# Substitutions in a minibinder against a Flavobacterium LEA-2 protein

The target is a late embryogenesis abundant protein LEA-2 subgroup domain-containing protein from Flavobacterium.

Target sequence: MKTVLKVVGVAALATTLFAFKKKNDYTKVINEMDFKPDNISNVRLNGPQVLFDLAVRFTNRTDIDFDVFTAGVISLKKIRVFINNTYIGEANSNMTEISIPAYSSIVVQKILVASPMLQVLSELTTFENLNDFKNIKLEVVVEALGEVYVLEQPLQL

Starting minibinder: DEESEEEVEEIIRRIRARASDEKVNEEELVIDFIELVADKDFSFSQAIKLLKALPEVLKRLRRAREQ

Computed backbone of the complex, before any changes:
């Protein structure tokens, strides 16, 4: 009985240390990740909201493979879009099958965005400078190994 | 791509023309805009160009009605 408990304890410790190493690796990948919107399609109305499909290019800038084959370990939770700090809309997702090899890119397709467009347009009409539309920010929420990461990237158009 | 940019400019021209109709309200204008773009794919920069044009038209419509 004590031998079994020692083996279980060592296995639990090894599993914990492996998880911390993977967490550190993925933290580096996520913090150095570049993401750029690629394409918008399938624009339509749904009640008070406008829906559209967003494609986003994710680039792994590290020498660490970003591998998500362990179910539920890493997931894309949310993408929010802002113009001049004005909320435009968001996508809520639980996409868990994202794999981006070291120094590589993928395009994640058909990310469903919902925008309360009439309310948004009311706010956008207050912009005094047309250059304000160049100040675009994506906020990407990723969950990895039980931790939530919020990444913000201003976009250069 | 000049053909893709011409399509974006045509959509903008059509929504501006629609807004000149004094009977059009803001909700109808948004619906018409959505119909114009519904079956098309846009680069992100093209989508921003379209989104930029619509608030400008709405702002004009509001000012015309306040006078």
């Amino acid at each position: 009985m004590k031998t079994v408990l020692k083996v279980v304890g060592v296995a639990a410790l090894a599993t914990t240390l492996f998880a911390f190493k993977k967490k550190n690796d993925y933290t580096k990948v996520i913090n150095e990740m570049d993401f750029k919107p690629d394409n918008i399609s399938n624009v339509r109305l749904n009640g008070p909201q406008v829906l559209f499909d967003l494609a986003v290019r994710f680039t792994n800038r590290t020498d660490i493979d970003f591998d998500v084959f362990t179910a539920g370990v890493i997931s894309l939770k949310k993408i929010r879009v802002f113009i001049n700090n004005t909320y435009i809309g968001e996508a809520n997702s639980n996409m868990t099958e994202i794999s981006i090899p070291a120094y590589s890119s993928i395009v994640v397709q058909k990310i469903l965005v919902a925008s309360p467009m009439l309310q948004v347009l009311s706010e956008l009409t207050t912009f005094e400078n047309l250059n304000d539309f160049k100040n675009i920010k994506l906020e990407v929420v990723v969950e990895a190994l039980g931790e939530v990461y919020v990444l913000e990237q201003p976009l250069q158009l | 791509d000049e053909e893709s940019e011409e399509e974006v400019e045509e959509i903008i021209r059509r929504i501006r023309a629609r807004a000149s109709d004094e009977k059009v309200n803001e909700e109808e204008l948004v619906i018409d805009f959505i119909e114009l773009v519904a079956d098309k794919d846009f680069s992100f920069s093209q989508a921003i160009k379209l989104l930029k044009a619509l608030p400008e038209v709405l702002k004009r419509l509001r000012r015309a009605r306040e006078q």

All structures and binding outcomes here are model predictions, not measurements.

1. A47S+L51Y versus the baseline, the best design so far: a large predicted binding advantage to the baseline. In the binder's third helix, A47 rests against target I40 and L51 against target L124. The mutant cannot be placed reliably on the target. Both substitutions bring a hydroxyl to a nonpolar contact, and tyrosine adds bulk, so either could be responsible. The starting design remains the baseline.

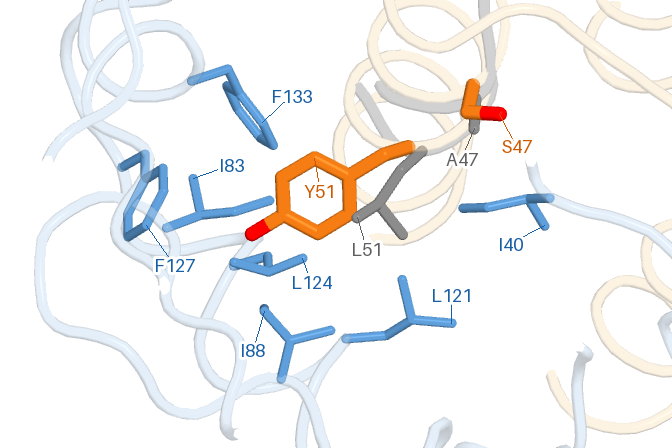
A47S+L51Y overlaid on the baseline pose near target I40, L121 and L124, with old side chains gray, new ones orange and target residues blue. Throughout, dashed lines are the polar contacts of just the one model drawn; a bond that most other predictions lack is treated as absent in the text.

2. Once D41T is in the sequence, predicted affinity is higher. D41, on the binder's short strand, only grazes the target strand from N39 to S41, whereas threonine settles against N39 and S41. Binder F44 gains a backbone hydrogen bond with target D38, though binder F42 loses one to N39. Threonine is uncharged and branches close to the backbone, a shape that favors strands and may improve this pairing. D41T joins the baseline.

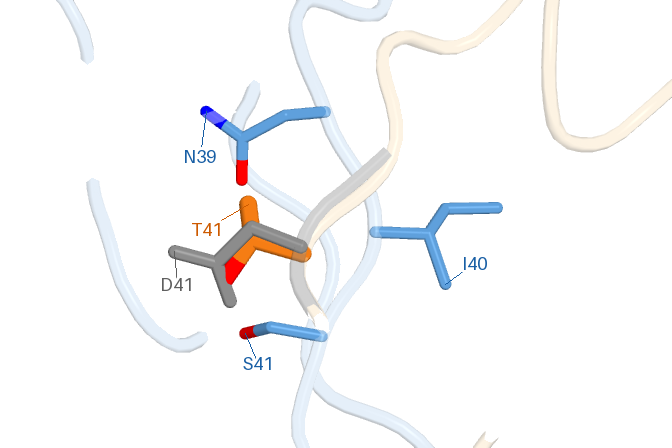
D41T beside target N39, I40 and S41.

3. Upon I34E, the modelled complex forms far less readily. I34, in the binder's second helix, lies against target V43, R44, L45 and V50, and with glutamate the model finds no dependable binding arrangement. R44 might look like a salt-bridge partner, but the rest of this patch is hydrophobic, and burying a carboxylate there is probably costly. I34 stays.

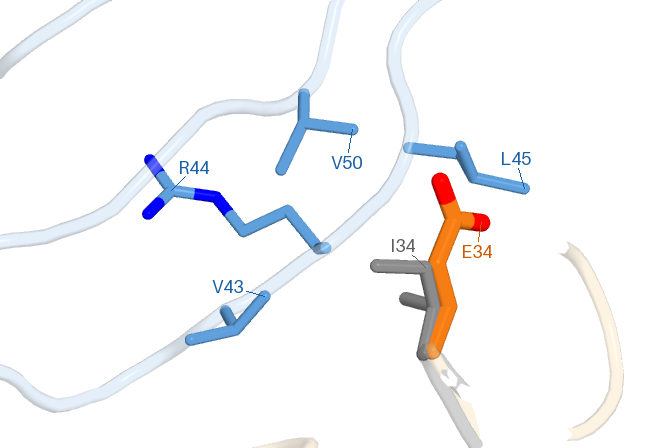
I34E overlaid on the baseline pose beside target V43, R44, L45 and V50.

4. Per the model, K40N+K52W probably impairs recognition of the target. Binder loop position 40 skims target I40, S41 and N42 with either side chain. In the third helix, K52 touches target F133, and tryptophan extends that contact to N129 and L130. The wider contact does not explain the decline, and the two substitutions cannot be judged separately. Neither is kept.

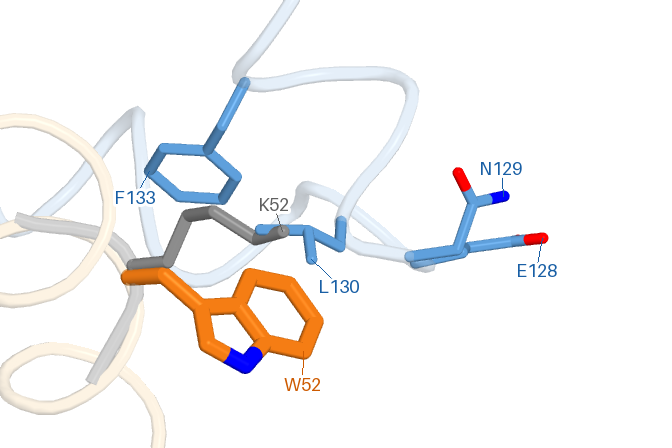
K52W beside target E128, N129, L130 and F133.

5. With I31V+F42I in place, the target is predicted to be engaged about as well as by the baseline. Valine preserves the contact between the binder's second helix and target L45. On the binder's strand, isoleucine retains the backbone hydrogen bond that F42 makes with target I40. Both replacements are smaller but still hydrophobic, which appears sufficient. A tie leaves the baseline unchanged.

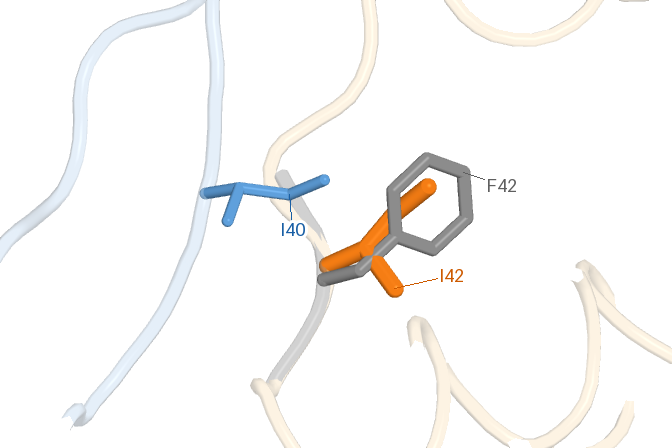
F42I beside target I40.

6. The next mutant carries F42R and is predicted to bind much more weakly than the baseline. No convincing complex emerges, although arginine has the same backbone atoms that let F42 bond to target I40. Since isoleucine is accepted here, the side chain probably needs to be hydrophobic, perhaps to hold the binder's strand in position. F42 stays.

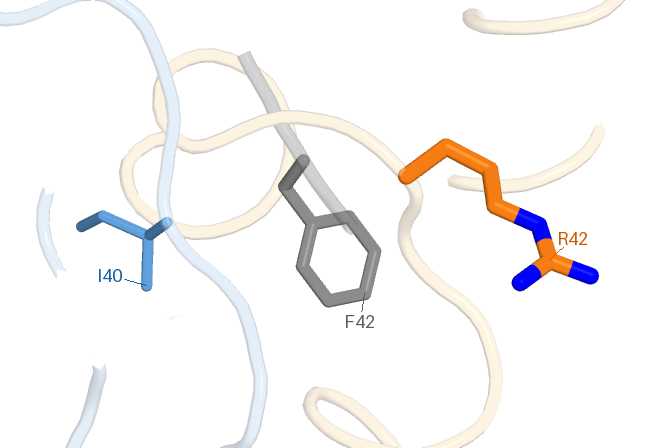
F42R overlaid on the baseline pose beside target I40.

7. E2Y versus the baseline: roughly a tie in predicted binding. E2, in a loop at the binder's N-terminus, sits near the similarly charged target D38. Tyrosine removes that pairing, hydrogen-bonds to D38 and touches target N39. The chemistry looks more favorable, but contacts from a potentially mobile chain end may be worth little. The substitution is not adopted.

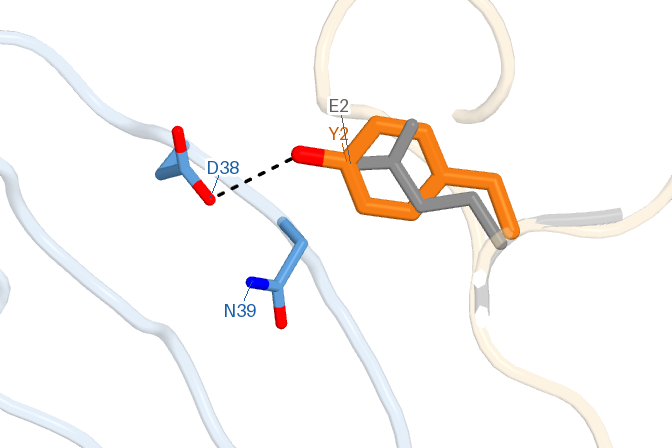
E2Y beside target D38 and N39.

8. Once L54N is introduced, expected affinity is far lower. L54, in the binder's third helix, meets L121 on a target helix, and the mutant has no reliably modelled position on the target. Asparagine is close to leucine in size, but its amide needs hydrogen-bond partners that a leucine side chain cannot offer. It also favors helices less, and either property could contribute. L54 stays.

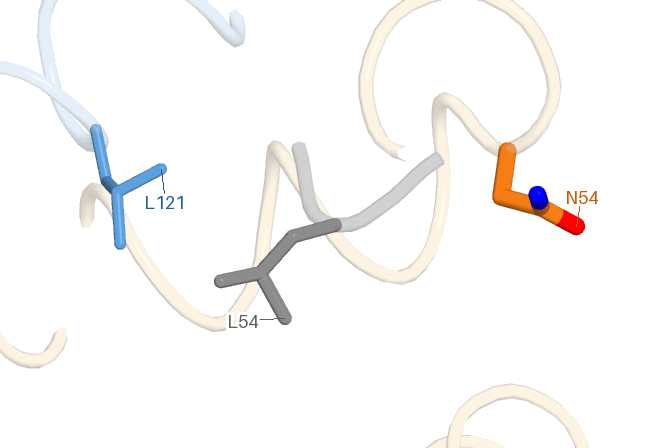
L54N overlaid on the baseline pose beside target L121.

9. Upon R62E, the complex is predicted to form less readily. R62, near the end of the binder's third helix, hydrogen-bonds to target T125, while glutamate makes no lasting contact. Binder V30 also loses touch with target L121. The lost bond need not be the cause, since the substitution also reverses the charge near a target segment containing the acidic E123 and E128. R62 stays.

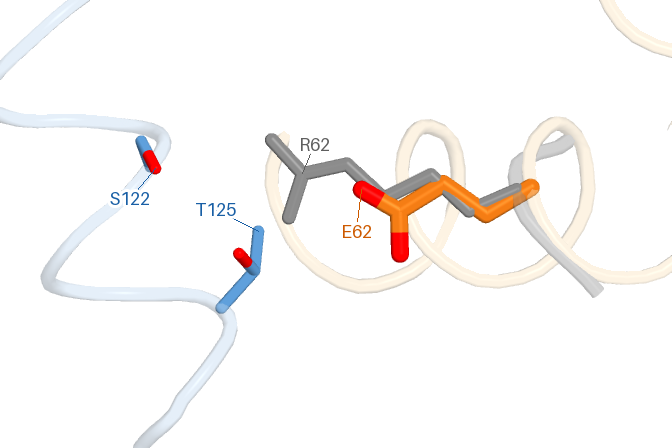
R62E near target S122 and T125.

10. Per the model, I34V+P55A probably enhances recognition of the target. Valine still reaches target V43, R44, L45 and V50. P55 presses against target L121, L124 and T125, which alanine only brushes, but new contacts appear elsewhere: binder K52 hydrogen-bonds to target N131, binder E56 meets L130, and binder E27 meets L118. Removing a proline may let the third helix settle better, though neither substitution is tested alone. Both join D41T in the baseline.

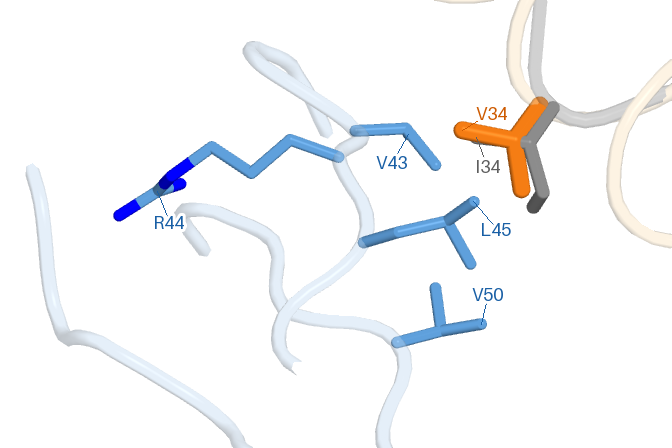
I34V beside target V43, R44, L45 and V50.

11. With R14A in place, the modelled binder engages the target about as well as the baseline does. Position 14 lies in the binder's first helix and has no sustained target contact as either arginine or alanine. Alanine suits helices, so trimming this side chain plausibly disturbs neither fold nor interface. The baseline is unchanged.

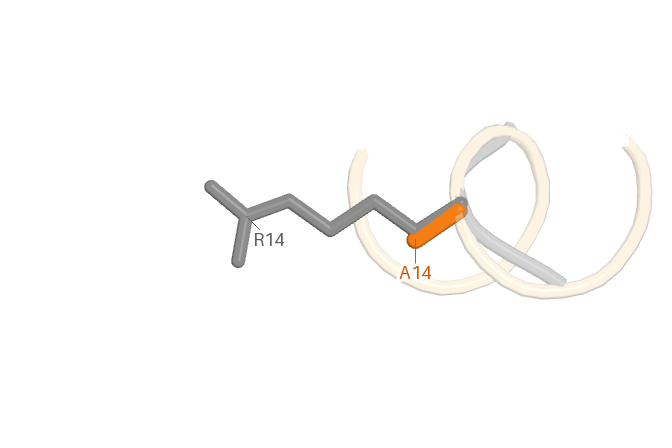
R14A, with no target residue close enough to be drawn.

12. A mutant carrying V37R+K52L is computed to bind about as strongly as the baseline. In the binder's second helix, arginine keeps the contact V37 makes with target V43, presumably through the nonpolar part of its side chain. Leucine at binder position 52 gives up target L130 and the hydrogen bond to N131, but keeps F133 and adds L124. New hydrophobic contact may offset what is lost. Neither substitution is carried forward.

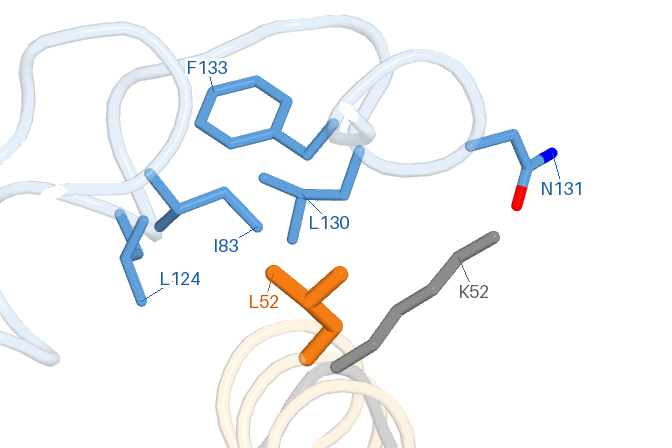
K52L among target I83, L124, L130, N131 and F133.

13. I31L+L51H versus the baseline: a large predicted binding advantage to the baseline. Leucine at binder position 31 still touches target L45, but histidine fails to maintain the contacts L51 makes with target L124 and F133. The binder's second helix also loses contacts with target L118 and V50. Together with mutant 1, this suggests that position 51 dislikes polar rings, although both mutants carry a second substitution. Neither change is kept.

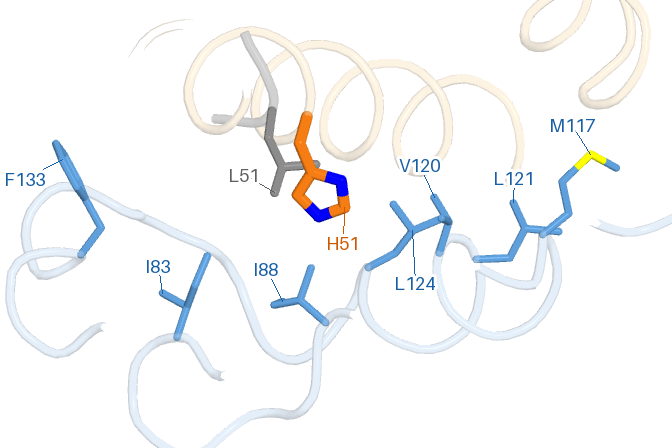
L51H near target M117, L121, L124 and F133.

14. Once E26I+K59E is in the sequence, predicted affinity is essentially unchanged. Isoleucine turns a glancing contact between the binder's second helix and target L118 into a closer one. In the third helix, glutamate keeps target T125 and adds L130, but loses the hydrogen bond from K59 to the backbone of target F127. Binder bonds to target N131 and S122 also disappear. Gains and losses may cancel, and the baseline stands.

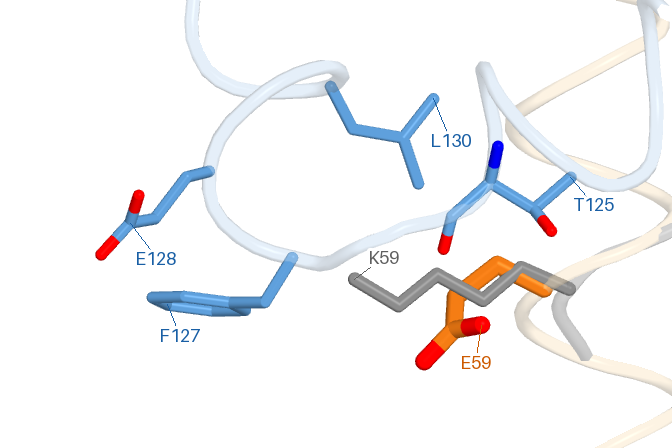
K59E near target T125, F127, E128 and L130.

15. Upon R62L, the modelled complex forms about as readily. In the current baseline, R62 hydrogen-bonds to target S122 and T125. Leucine cannot make those bonds and instead leans against T125, as binder L58 now does too. The bonds therefore seem replaceable, and the decline with R62E may owe more to the negative charge. R62L is not adopted.

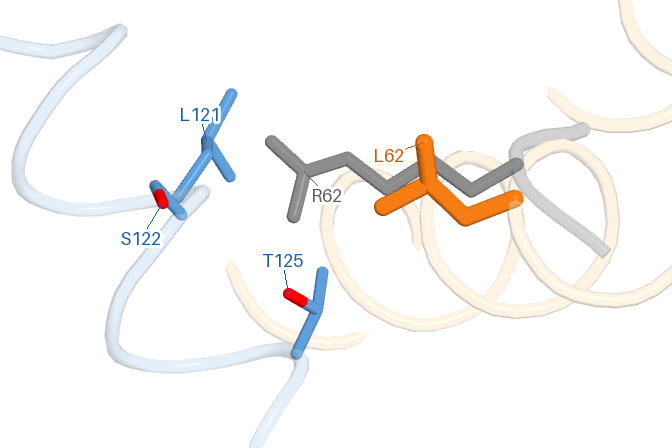
R62L near target L121, S122 and T125.

16. Per the model, F44V probably leaves recognition of the target intact. F44, at the start of the binder's third helix, reaches target P37, I40, I136 and L157, while the smaller valine meets only P37 and D38. The contacts do not explain why giving up so much hydrophobic surface costs so little. Evidently a well-connected side chain can still be replaceable. The baseline keeps F44.

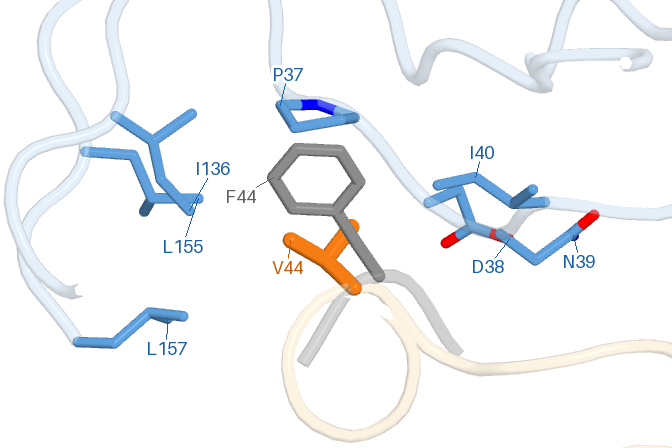
F44V near target P37, D38, I40, I136 and L157.

17. With F42E in place, the target is predicted to be engaged far worse than by the baseline. F42 pairs its backbone with target I40, but the glutamate mutant yields no trustworthy complex. Both charges now fare badly here while isoleucine is accepted, which points to a need for hydrophobic character rather than an aromatic ring in particular. F42 stays.

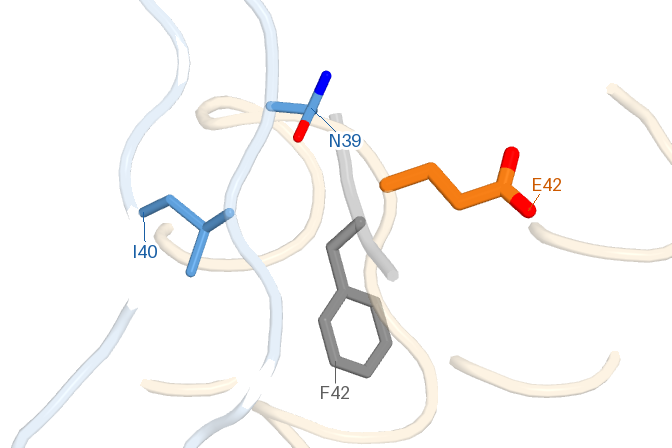
F42E overlaid on the baseline pose beside target N39 and I40.

18. A mutant carrying A55S+R62K is predicted to bind about as strongly as the baseline. Where A55 makes only light contact, serine hydrogen-bonds to the backbone of target L124 and touches F133. Lysine drops the bonds R62 makes to target S122 and T125, and binder K52 loses its bond to N131. Polar contacts along this part of the helix again seem exchangeable. Neither substitution is kept.

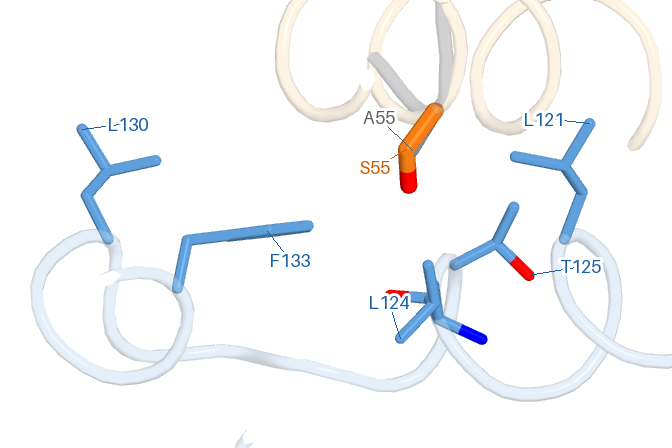
A55S among target L121, L124, T125, L130 and F133.

The best design overall is mutant 10, which carries I34V+D41T+P55A and is predicted to bind far better than the starting design.

Final sequence: DEESEEEVEEIIRRIRARASDEKVNEEELVIDFVELVADKTFSFSQAIKLLKALAEVLKRLRRAREQ

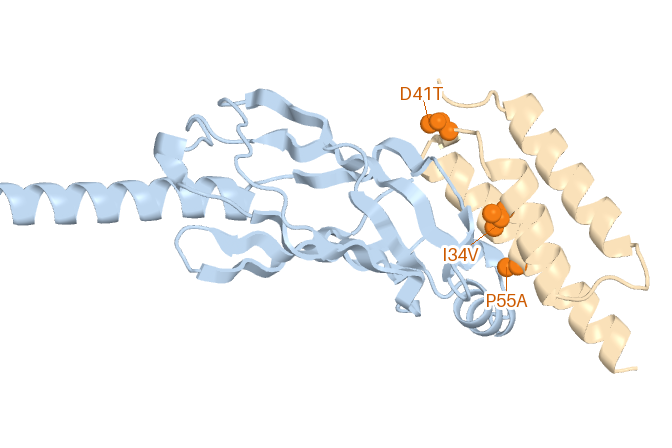
The whole final complex, with the target pale blue, the binder pale orange and the side chains that differ from the start as orange spheres.

For this target, the predictions favor two hydrophobic helical faces and a short paired strand. Binder position 34 needs a nonpolar side chain, such as valine or isoleucine, against target V43, L45 and V50. Position 54 favors leucine against target L121. Position 51 probably wants leucine against target L124 and F133, though that evidence comes only from double mutants. On the strand, the predictions favor threonine over aspartate at binder position 41, beside target N39 and S41, and phenylalanine or isoleucine at 42, whose backbone pairs with target I40. Alanine at binder position 55 is favored in combination with valine at 34.

Binder positions 2, 14, 44 and 62 each accept a substitution with little predicted effect, and added contacts around the edge of the interface do not reliably help. The changes to avoid are glutamate at binder position 34, either charge at 42, asparagine at 54 and probably polar rings at 51. Glutamate at 62 and the pair K40N+K52W carry smaller predicted penalties.